# Substitutions in a nanobody designed against a response regulatory domain-containing protein

Target, response regulatory domain-containing protein: MSAPLALTVEDSTDQSALLRLLLEREGFEVFATADAESAIAAFAEISPSLAIIDLRLPGLTGEECSQRLRERFPDCFIVISSVLDPADYPEADAALPKPVTSAAMHELVVGLAA

Starting nanobody, numbered sequentially: QVQLQESGGGLVQPGGSLRLSCAASGFTFSKSFMYWVRQAPEKGLEWVSTIKRTGRNTYYKDSVKGRFTVSRDNAKNTLYLQMNSLKPEDAAQYYCAKIFFIVTPDGREYASRGQGTQVTVSS

Co-folded model of the target and the binder:
Amino acid sequence: MSAPLALTVEDSTDQSALLRLLLEREGFEVFATADAESAIAAFAEISPSLAIIDLRLPGLTGEECSQRLRERFPDCFIVISSVLDPADYPEADAALPKPVTSAAMHELVVGLAA
Amino acid sequence: QVQLQESGGGLVQPGGSLRLSCAASGFTFSKSFMYWVRQAPEKGLEWVSTIKRTGRNTYYKDSVKGRFTVSRDNAKNTLYLQMNSLKPEDAAQYYCAKIFFIVTPDGREYASRGQGTQVTVSS
């Protein structure tokens, strides 16, 4: 059985590395991108079951990225992760406010892979 | 506005079965992951099951695997939970929910949940 694939869309190198570490600890393979355009360009080659998307992105917004993901991958779990107040997050399946911890990532994954 | 209404709870003996329903309105049901959660007296909210948008993929808390089956009918905007081989520890108020927030390492908040339906298991 191949590991489930998580897509991350995060322009901060440090935050992207943190997400990869935490997701790999939970058993995910990670396809990391720095912007929405790179994520969308990869849609033909990947099939993520989980996507963690930052709102503060260069170019297309995290909201636009999440809409495109939902349309292309109807069963992909869409997570918004930002320093902004979760009350201001666009529509998503879950909110993962920064800073992201290992315990919070585990709690997120429990309902997806249990 | 999001509305969720659970039904189908009741009193059963250990080993019995119940089928819960959740009628959904005020949002695009077919575009949402849906969750069953439960709360026993004086306990926190406990995740029970998750179903993805299409209904093809389902996930369960370990203690209910093989006994509970979640399903959905997107044409009827309805979520179901078939509960078989019920045990006293399954007794709880059951809720369906649309979305959650990760607010602490051990705590989810489930936004847009219904009023719940009571499941009681007694000999």
């Amino acid at each position: 059985m191949s590991a489930p694939l998580a897509l991350t869309v995060e322009d901060s190198t440090d935050q992207s590395a943190l997400l990869r570490l935490l997701l790999e600890r939970e058993g995910f393979e990670v396809f990391a991108t720095a912007d929405a355009e790179s994520a969308i360009a990869a849609f033909a080659e990947i099939s993520p079951s989980l996507a963690i998307i930052d709102l503060r992105l260069p170019g297309l917004t995290g909201e636009e990225c999440s809409q495109r993901l939902r349309e292309r991958f109807p069963d992909c779990f869409i997570v918004i992760s930002s320093v902004l107040d979760p009350a201001d997050y666009p529509e998503a399946d879950a909110a993962l406010p920064k800073p992201v911890t290992s315990a919070a990532m585990h709690e997120l994954v429990v309902g997806l892979a249990a | 506005q999001v509305q969720l209404q659970e039904s189908g709870g009741g009193l059963v003996q250990p080993g019995g079965s119940l089928r819960l329903s959740c009628a959904a309105s005020g949002f695009t049901f077919s575009k949402s992951f849906m969750y069953w959660v439960r709360q026993a007296p004086e306990k926190g909210l406990e995740w029970v099951s998750t179903i993805k948008r299409t209904g093809r993929n389902t996930y369960y808390k370990d203690s209910v695997k093989g006994r509970f089956t979640v399903s959905r009918d997107n044409a009827k905007n309805t979520l179901y939970l078939q509960m078989n081989s019920l045990k006293p520890e399954d007794a709880a108020q059951y809720y369906c929910a649309k979305i959650f927030f990760i607010v602490t390492p051990d705590g989810r908040e489930y936004a847009s949940r219904g009023q719940g339906t009571q499941v009681t298991v007694s000999s």

All structures and effects on binding were computed, and none was tested experimentally.

Round 1. After p.Pro105Ala in CDR3, the binder was predicted to show about the same affinity as the starting design. Proline had rested against target Ala103, whereas alanine only grazed Thr101, Ala103 and Ala104. A backbone hydrogen bond with target Ala95 passed from binder Phe100 to Phe101. The starting sequence remained the working design.

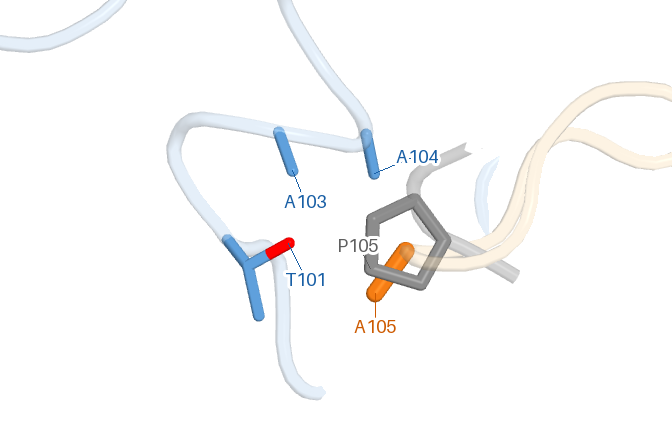
The p.Pro105Ala substitution, with the old side chain in gray, the new in orange, and target Thr101, Ala103 and Ala104 in blue. Here and below, any dashes link polar atoms that lie close in one sampled model; the text follows the consensus of the predictions, so the two can differ.

Round 2. The pair p.Arg53Ser + p.Ile102Tyr was modeled as affinity-reducing. In CDR2, Arg53 had formed a salt bridge with target Asp93, while in CDR3, Ile102 had lain against target Leu96, Ala104 and Glu107. The variant could not be placed reliably, and neither substitution could be singled out.

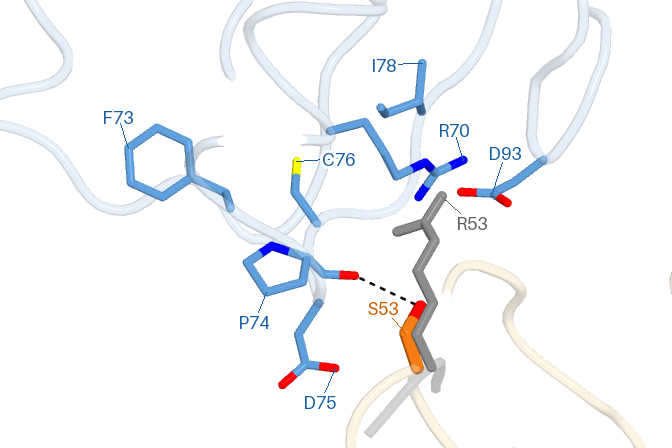
The p.Arg53Ser substitution with target Arg70, Pro74, Cys76 and Asp93.

Round 3. Carrying p.Lys31Asn + p.Ile99Arg, the binder was predicted to bind better than the working design. Asn31 in CDR1 settled against target Arg70, which lysine had scarcely reached, and hydrogen-bonded to Glu91. Arg99 in CDR3 largely gave up isoleucine's packing against target Ala92 and Asp93, and the binder shifted. Removing a positive charge near Arg70 may have helped, although the effects were not separated. Both substitutions were carried forward.

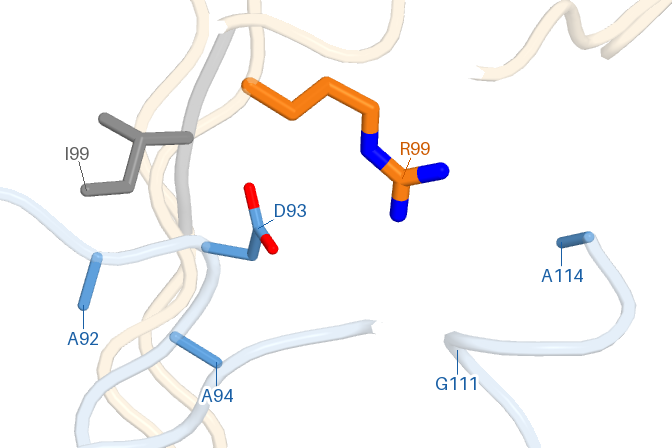
The p.Ile99Arg substitution with target Ala92, Asp93 and Gly111.

Round 4. The substitution p.Arg53Gln amounted to a large predicted setback. Besides pairing with target Asp93, arginine had hydrogen-bonded to the backbone of Pro74 and Cys76. The shorter, neutral glutamine probably could not maintain this network, though no dependable model of the complex emerged.

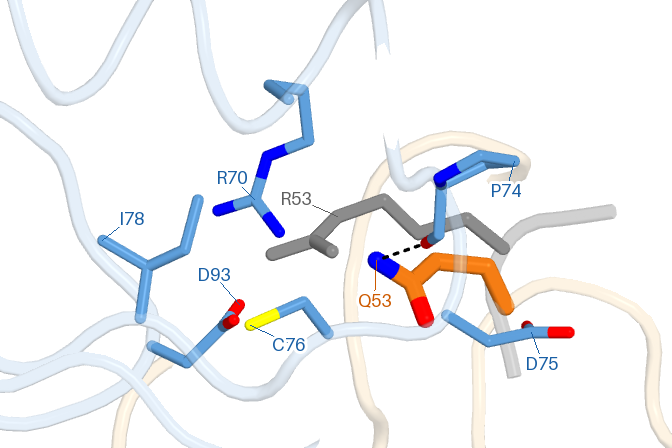
The p.Arg53Gln substitution beside target Pro74, Cys76 and Asp93.

Round 5. For p.Arg53Met, the computed effect on binding was unfavorable. Methionine is long and flexible but lacks the guanidinium group with which arginine had engaged target Asp93 and the nearby backbone. Length alone seemed insufficient, although the variant's placement was uncertain.

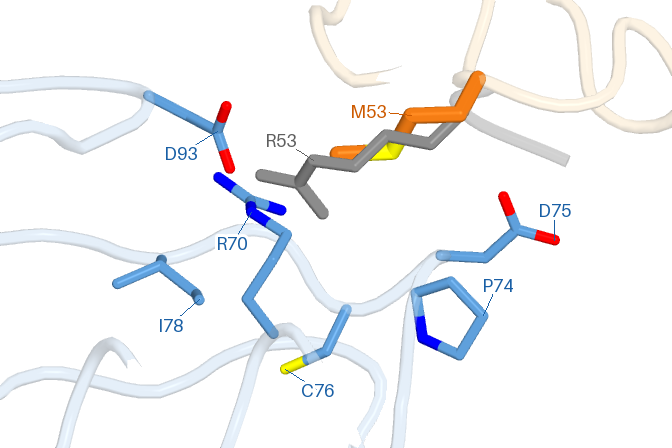
The p.Arg53Met substitution beside target Arg70, Pro74 and Asp93.

Round 6. After p.Lys52His + p.Ile102Leu, the binder showed a large predicted loss in affinity relative to the working design. Lys52 in CDR2 had leaned on target Asp75, and Ile102 had by then moved against target Pro86 and Pro97. Without a reliable model of the variant, the loss remained unexplained.

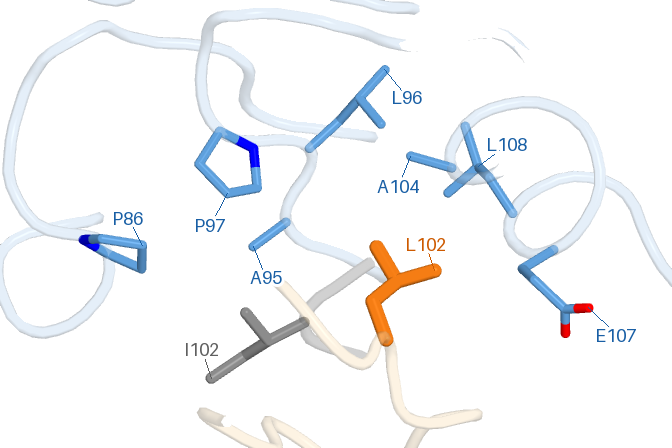
The p.Ile102Leu substitution with target Pro86, Leu96 and Pro97.

Round 7. The CDR3 pair p.Ile102Arg + p.Val103Lys was modeled as strongly affinity-reducing. In the working design, Val103 shared a backbone hydrogen bond with target Ala95 and nestled among Leu96, Ala104, Glu107 and Leu108. Adjacent positive charges probably suited this largely nonpolar surface poorly, but no clear binding arrangement was obtained.

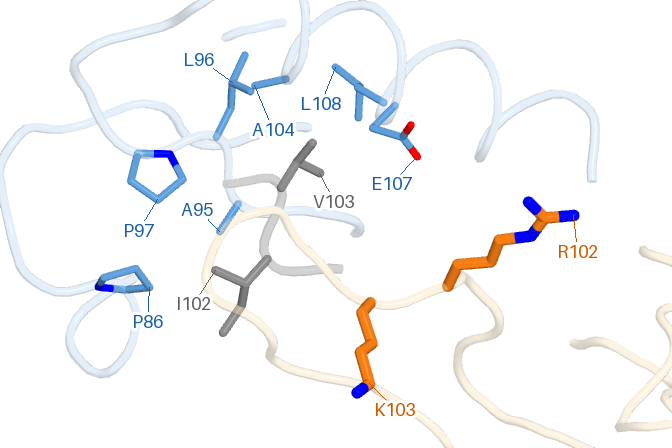
The p.Ile102Arg + p.Val103Lys variant overlaid on the earlier design's pose, with target Pro86, Leu96, Pro97 and Leu108.

Round 8. Carrying p.Arg53Leu, the binder was expected to bind far worse than the working design. A leucine side chain can supply neither the salt bridge to target Asp93 nor the hydrogen bonds to Pro74 and Cys76. This was the likely cause, though the complex could not be modeled with confidence.

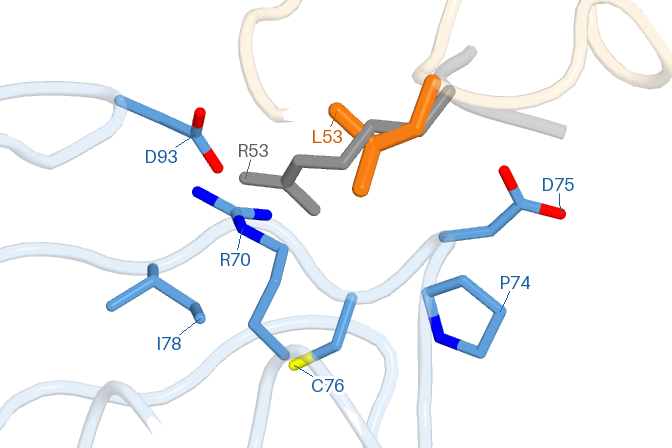
The p.Arg53Leu substitution with target Pro74, Cys76 and Asp93.

Round 9. Together, p.Ile102Tyr + p.Val103Leu were a predicted setback. The binder moved, and Tyr102 kept contact with target Pro86 but not Pro97. Leu103 only brushed Pro97, losing valine's backbone bond to target Ala95 and its packing around Leu96. Binder Phe101 also lost its bond to Ala95, suggesting that the bulkier pair disturbed the alignment of CDR3 along the target strand.

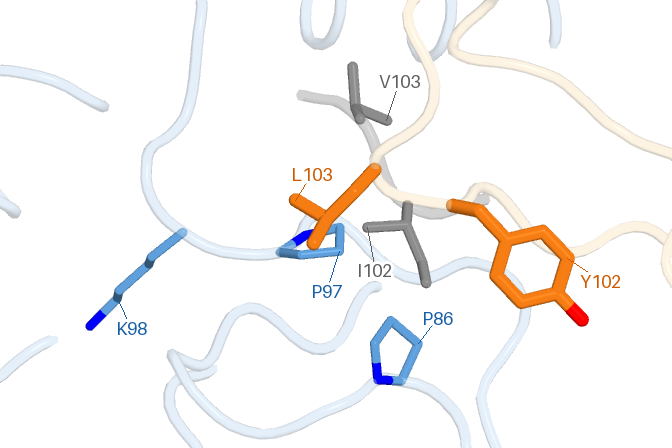
The p.Ile102Tyr + p.Val103Leu pair near target Pro86, Pro97 and Lys98, with the old binder overlaid on the new pose.

Round 10. For p.Lys52Ser, the computed effect on binding was strongly favorable. Despite its opposite charge, lysine had merely rested against target Asp75, whereas serine also hydrogen-bonded to it. As the binder repositioned, its Phe33 gained contact with target Asp75 and Cys76, and its Tyr35 bonded to the backbone of target Asp93, although its Trp47 and Phe101 lost contacts. The small hydroxyl side chain probably allowed a closer fit. This variant became the working design.

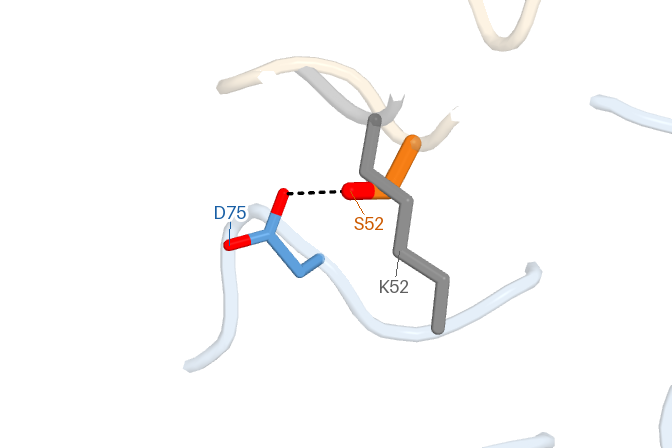
The p.Lys52Ser substitution beside target Asp75.

Round 11. After p.Pro105Ala, the binder showed a predicted loss in affinity relative to the working design. Proline now had no stable target contact, and alanine made only glancing ones. However, the binder shifted, and its Phe100 lost packing against target Phe77 and Leu108 and the backbone bond to Ala95. Proline may have supported the shape of CDR3, a role that mattered more here than in round 1.

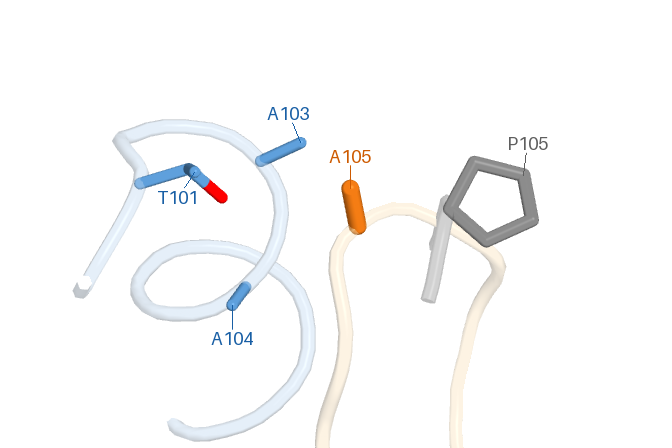
The p.Pro105Ala substitution near target Thr101, Ala103 and Ala104.

Round 12. The pair p.Phe33Glu + p.Arg99Asn was modeled as sharply affinity-reducing. Glu33 in CDR1 lost the ring's contacts with target Asp75 and Cys76 and brought a negative charge close to Asp93. Asn99 touched Asp93 but lacked the salt bridge that arginine had by then formed with target Glu91, and binder Arg108 lost its bridge to target Glu107. Repulsion and lost contacts plausibly both contributed.

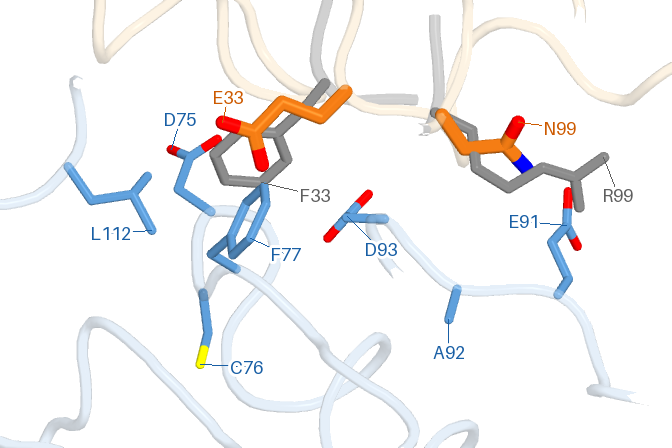
The p.Phe33Glu + p.Arg99Asn pair with target Asp75, Phe77, Glu91 and Asp93.

Round 13. Carrying p.Thr54Lys + p.Gly55Leu in CDR2, the binder was predicted to bind far worse than the working design. Thr54 had contacted target Pro74 and hydrogen-bonded to Asp75 through both backbone and side chain, while Gly55 had skimmed Asp75. Larger residues may have crowded this turn, but the variant's position was unresolved.

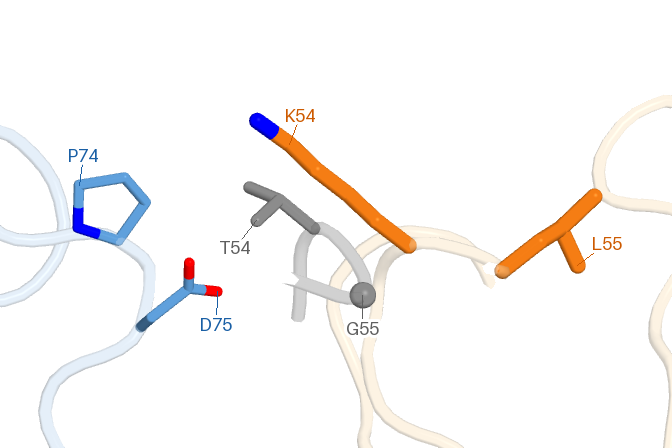
The p.Thr54Lys + p.Gly55Leu pair beside target Pro74 and Asp75.

Round 14. The substitution p.Arg53Gly was a major predicted setback. It removed the side chain linking target Asp93 to the backbone of Pro74 and Cys76, presumably leaving CDR2 poorly anchored. No trustworthy placement was found.

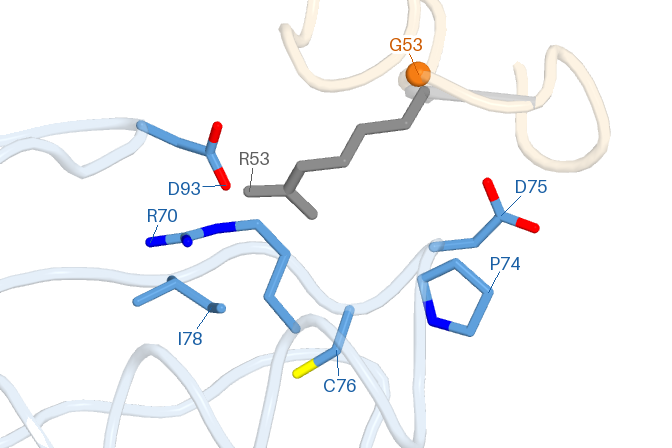
The p.Arg53Gly variant overlaid on the earlier design's pose, with target Pro74, Cys76 and Asp93.

Round 15. For p.Arg53Tyr, the computed effect on binding was strongly unfavorable. Tyrosine still lay against target Arg70 and Pro74, and it hydrogen-bonded to Arg70 and Asp93. The salt bridge and the bonds to Pro74, Asp75 and Cys76 were gone, however, which apparently outweighed any relief from like-charge repulsion near Arg70.

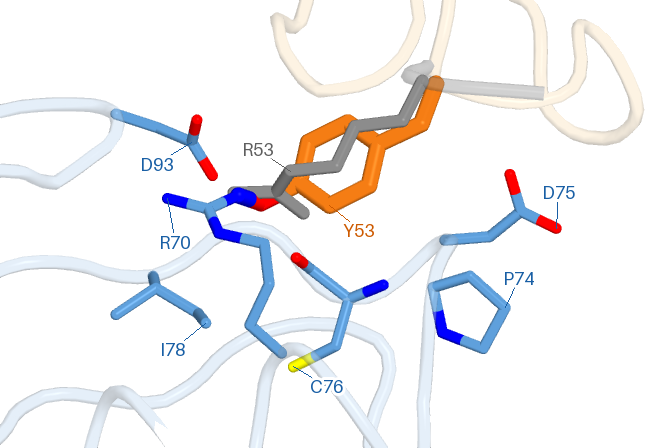
The p.Arg53Tyr substitution with target Arg70, Pro74 and Asp93.

Round 16. After p.Arg99Met, the binder showed a predicted gain in affinity over the working design. Salt bridges from binder Arg99 and Lys98 to target Glu91 disappeared, but methionine fitted against target Tyr89, Ala92, Asp93 and Ala94. Close packing by a flexible, nonpolar side chain seemed worth more here than charge pairing. Met99 was carried forward.

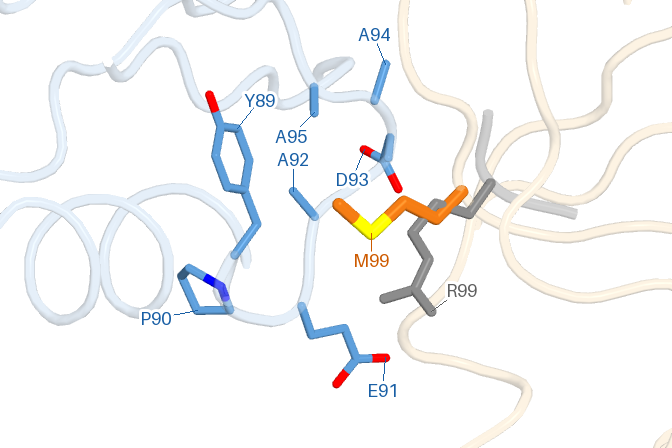
The p.Arg99Met substitution with target Tyr89 through Ala95.

Round 17. The pair p.Arg53Gln + p.Phe100Trp was modeled as strongly affinity-reducing. Gln53 kept a hydrogen bond to target Pro74 but lost the links to Cys76 and Asp93. Trp100 in CDR3 retained only target Ala94, giving up packing against Phe77 and Leu108 and backbone bonds with Asp93 and Ala95. Glutamine alone had been very costly in round 4, so tryptophan's share was uncertain.

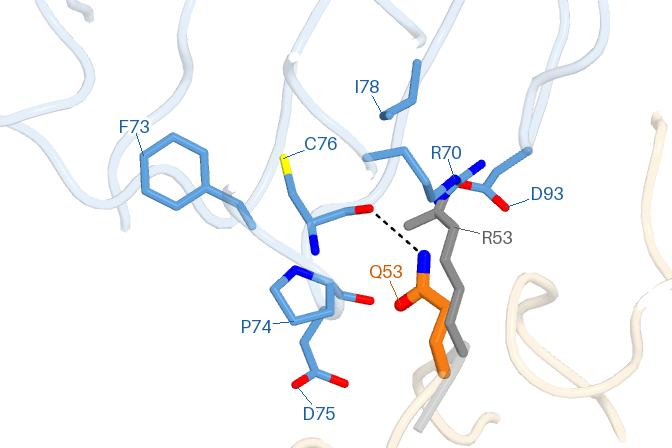
The p.Arg53Gln substitution with target Pro74, Asp75, Cys76 and Asp93.

Round 18. Carrying p.Met99Arg + p.Phe101Met, the binder was expected to bind far worse than the working design. Arg99 replaced methionine's packing with a faint contact to target Asp93. Met101 formed a backbone bond with target Ala95 but lost the ring's contacts with Pro86 and Tyr89. The binder also shifted, detaching its Tyr35 from target Phe77 and Asp93. Reversing round 16 probably explained at least part of the loss.

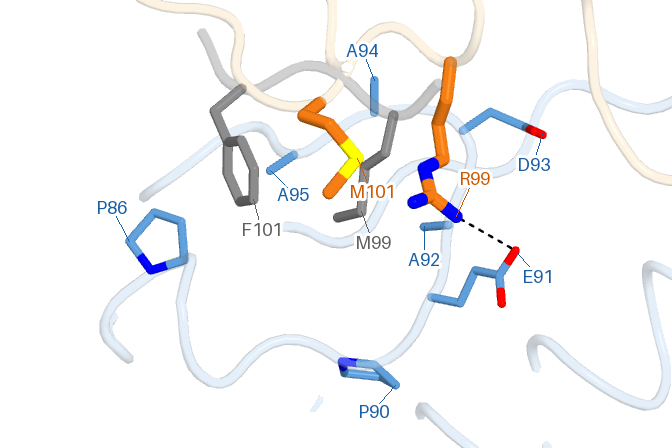
The p.Met99Arg + p.Phe101Met pair with target Pro86, Asp93 and Ala95.

Round 19. Together, p.Tyr59Ile + p.Ile102Tyr were a large predicted setback. Ile59 in CDR2 preserved contact with target Gly111 and Leu112. Tyr102 still touched target Ala104 and Glu107 but lost isoleucine's packing against Leu96 and Leu108 and its backbone bond with Ala95. This suggested a poor fit for the ring, although it was never tested alone.

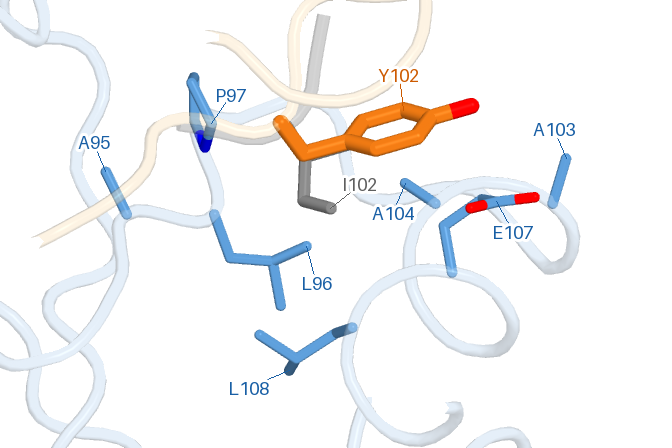
The p.Ile102Tyr substitution with target Ala95, Leu96, Ala104, Glu107 and Leu108.

The highest-ranked variant was that of round 16, which differed from the start by p.Lys31Asn + p.Lys52Ser + p.Ile99Met. It was predicted to bind far better than the starting design, through a confidently modeled interface.

Final sequence: QVQLQESGGGLVQPGGSLRLSCAASGFTFSNSFMYWVRQAPEKGLEWVSTISRTGRNTYYKDSVKGRFTVSRDNAKNTLYLQMNSLKPEDAAQYYCAKMFFIVTPDGREYASRGQGTQVTVSS

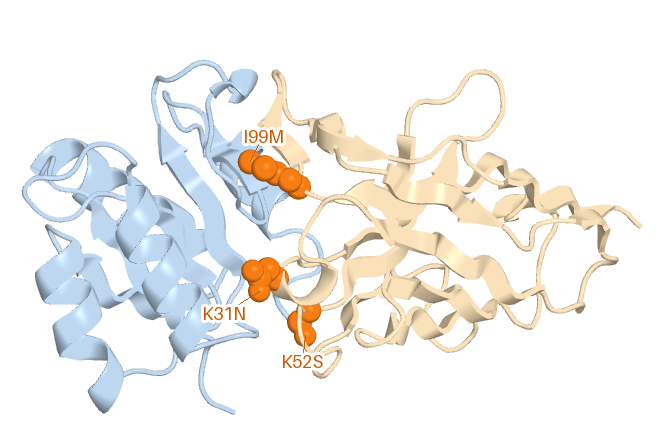
The whole final complex, with the target in pale blue, the binder in pale orange and side chains differing from the start as orange spheres.

Against this target, the predictions favored a polar CDR2. Binder Arg53 paired with target Asp93 and bonded to the backbone of Pro74 and Cys76, and every replacement ranked lower. Small hydroxyl side chains at binder positions 52 and 54 suited target Asp75. In CDR1, the best design placed a neutral Asn31 beside target Arg70, and aromatic Phe33 and Tyr35 against target Phe77.

In CDR3, the predictions favored nonpolar side chains and backbone pairing around target Ala95. Binder Met99 and Phe101 covered target Tyr89, binder Phe100 reached target Phe77 and Leu108, and binder Ile102 met target Leu96 and the adjacent helix. The models argued against replacing binder Arg53 or, once Ser52 was present, Pro105. On the weaker evidence of paired substitutions, they also disfavored an acidic residue at binder position 33, bulk at 54 and 55, and larger or positively charged side chains at 102 and 103.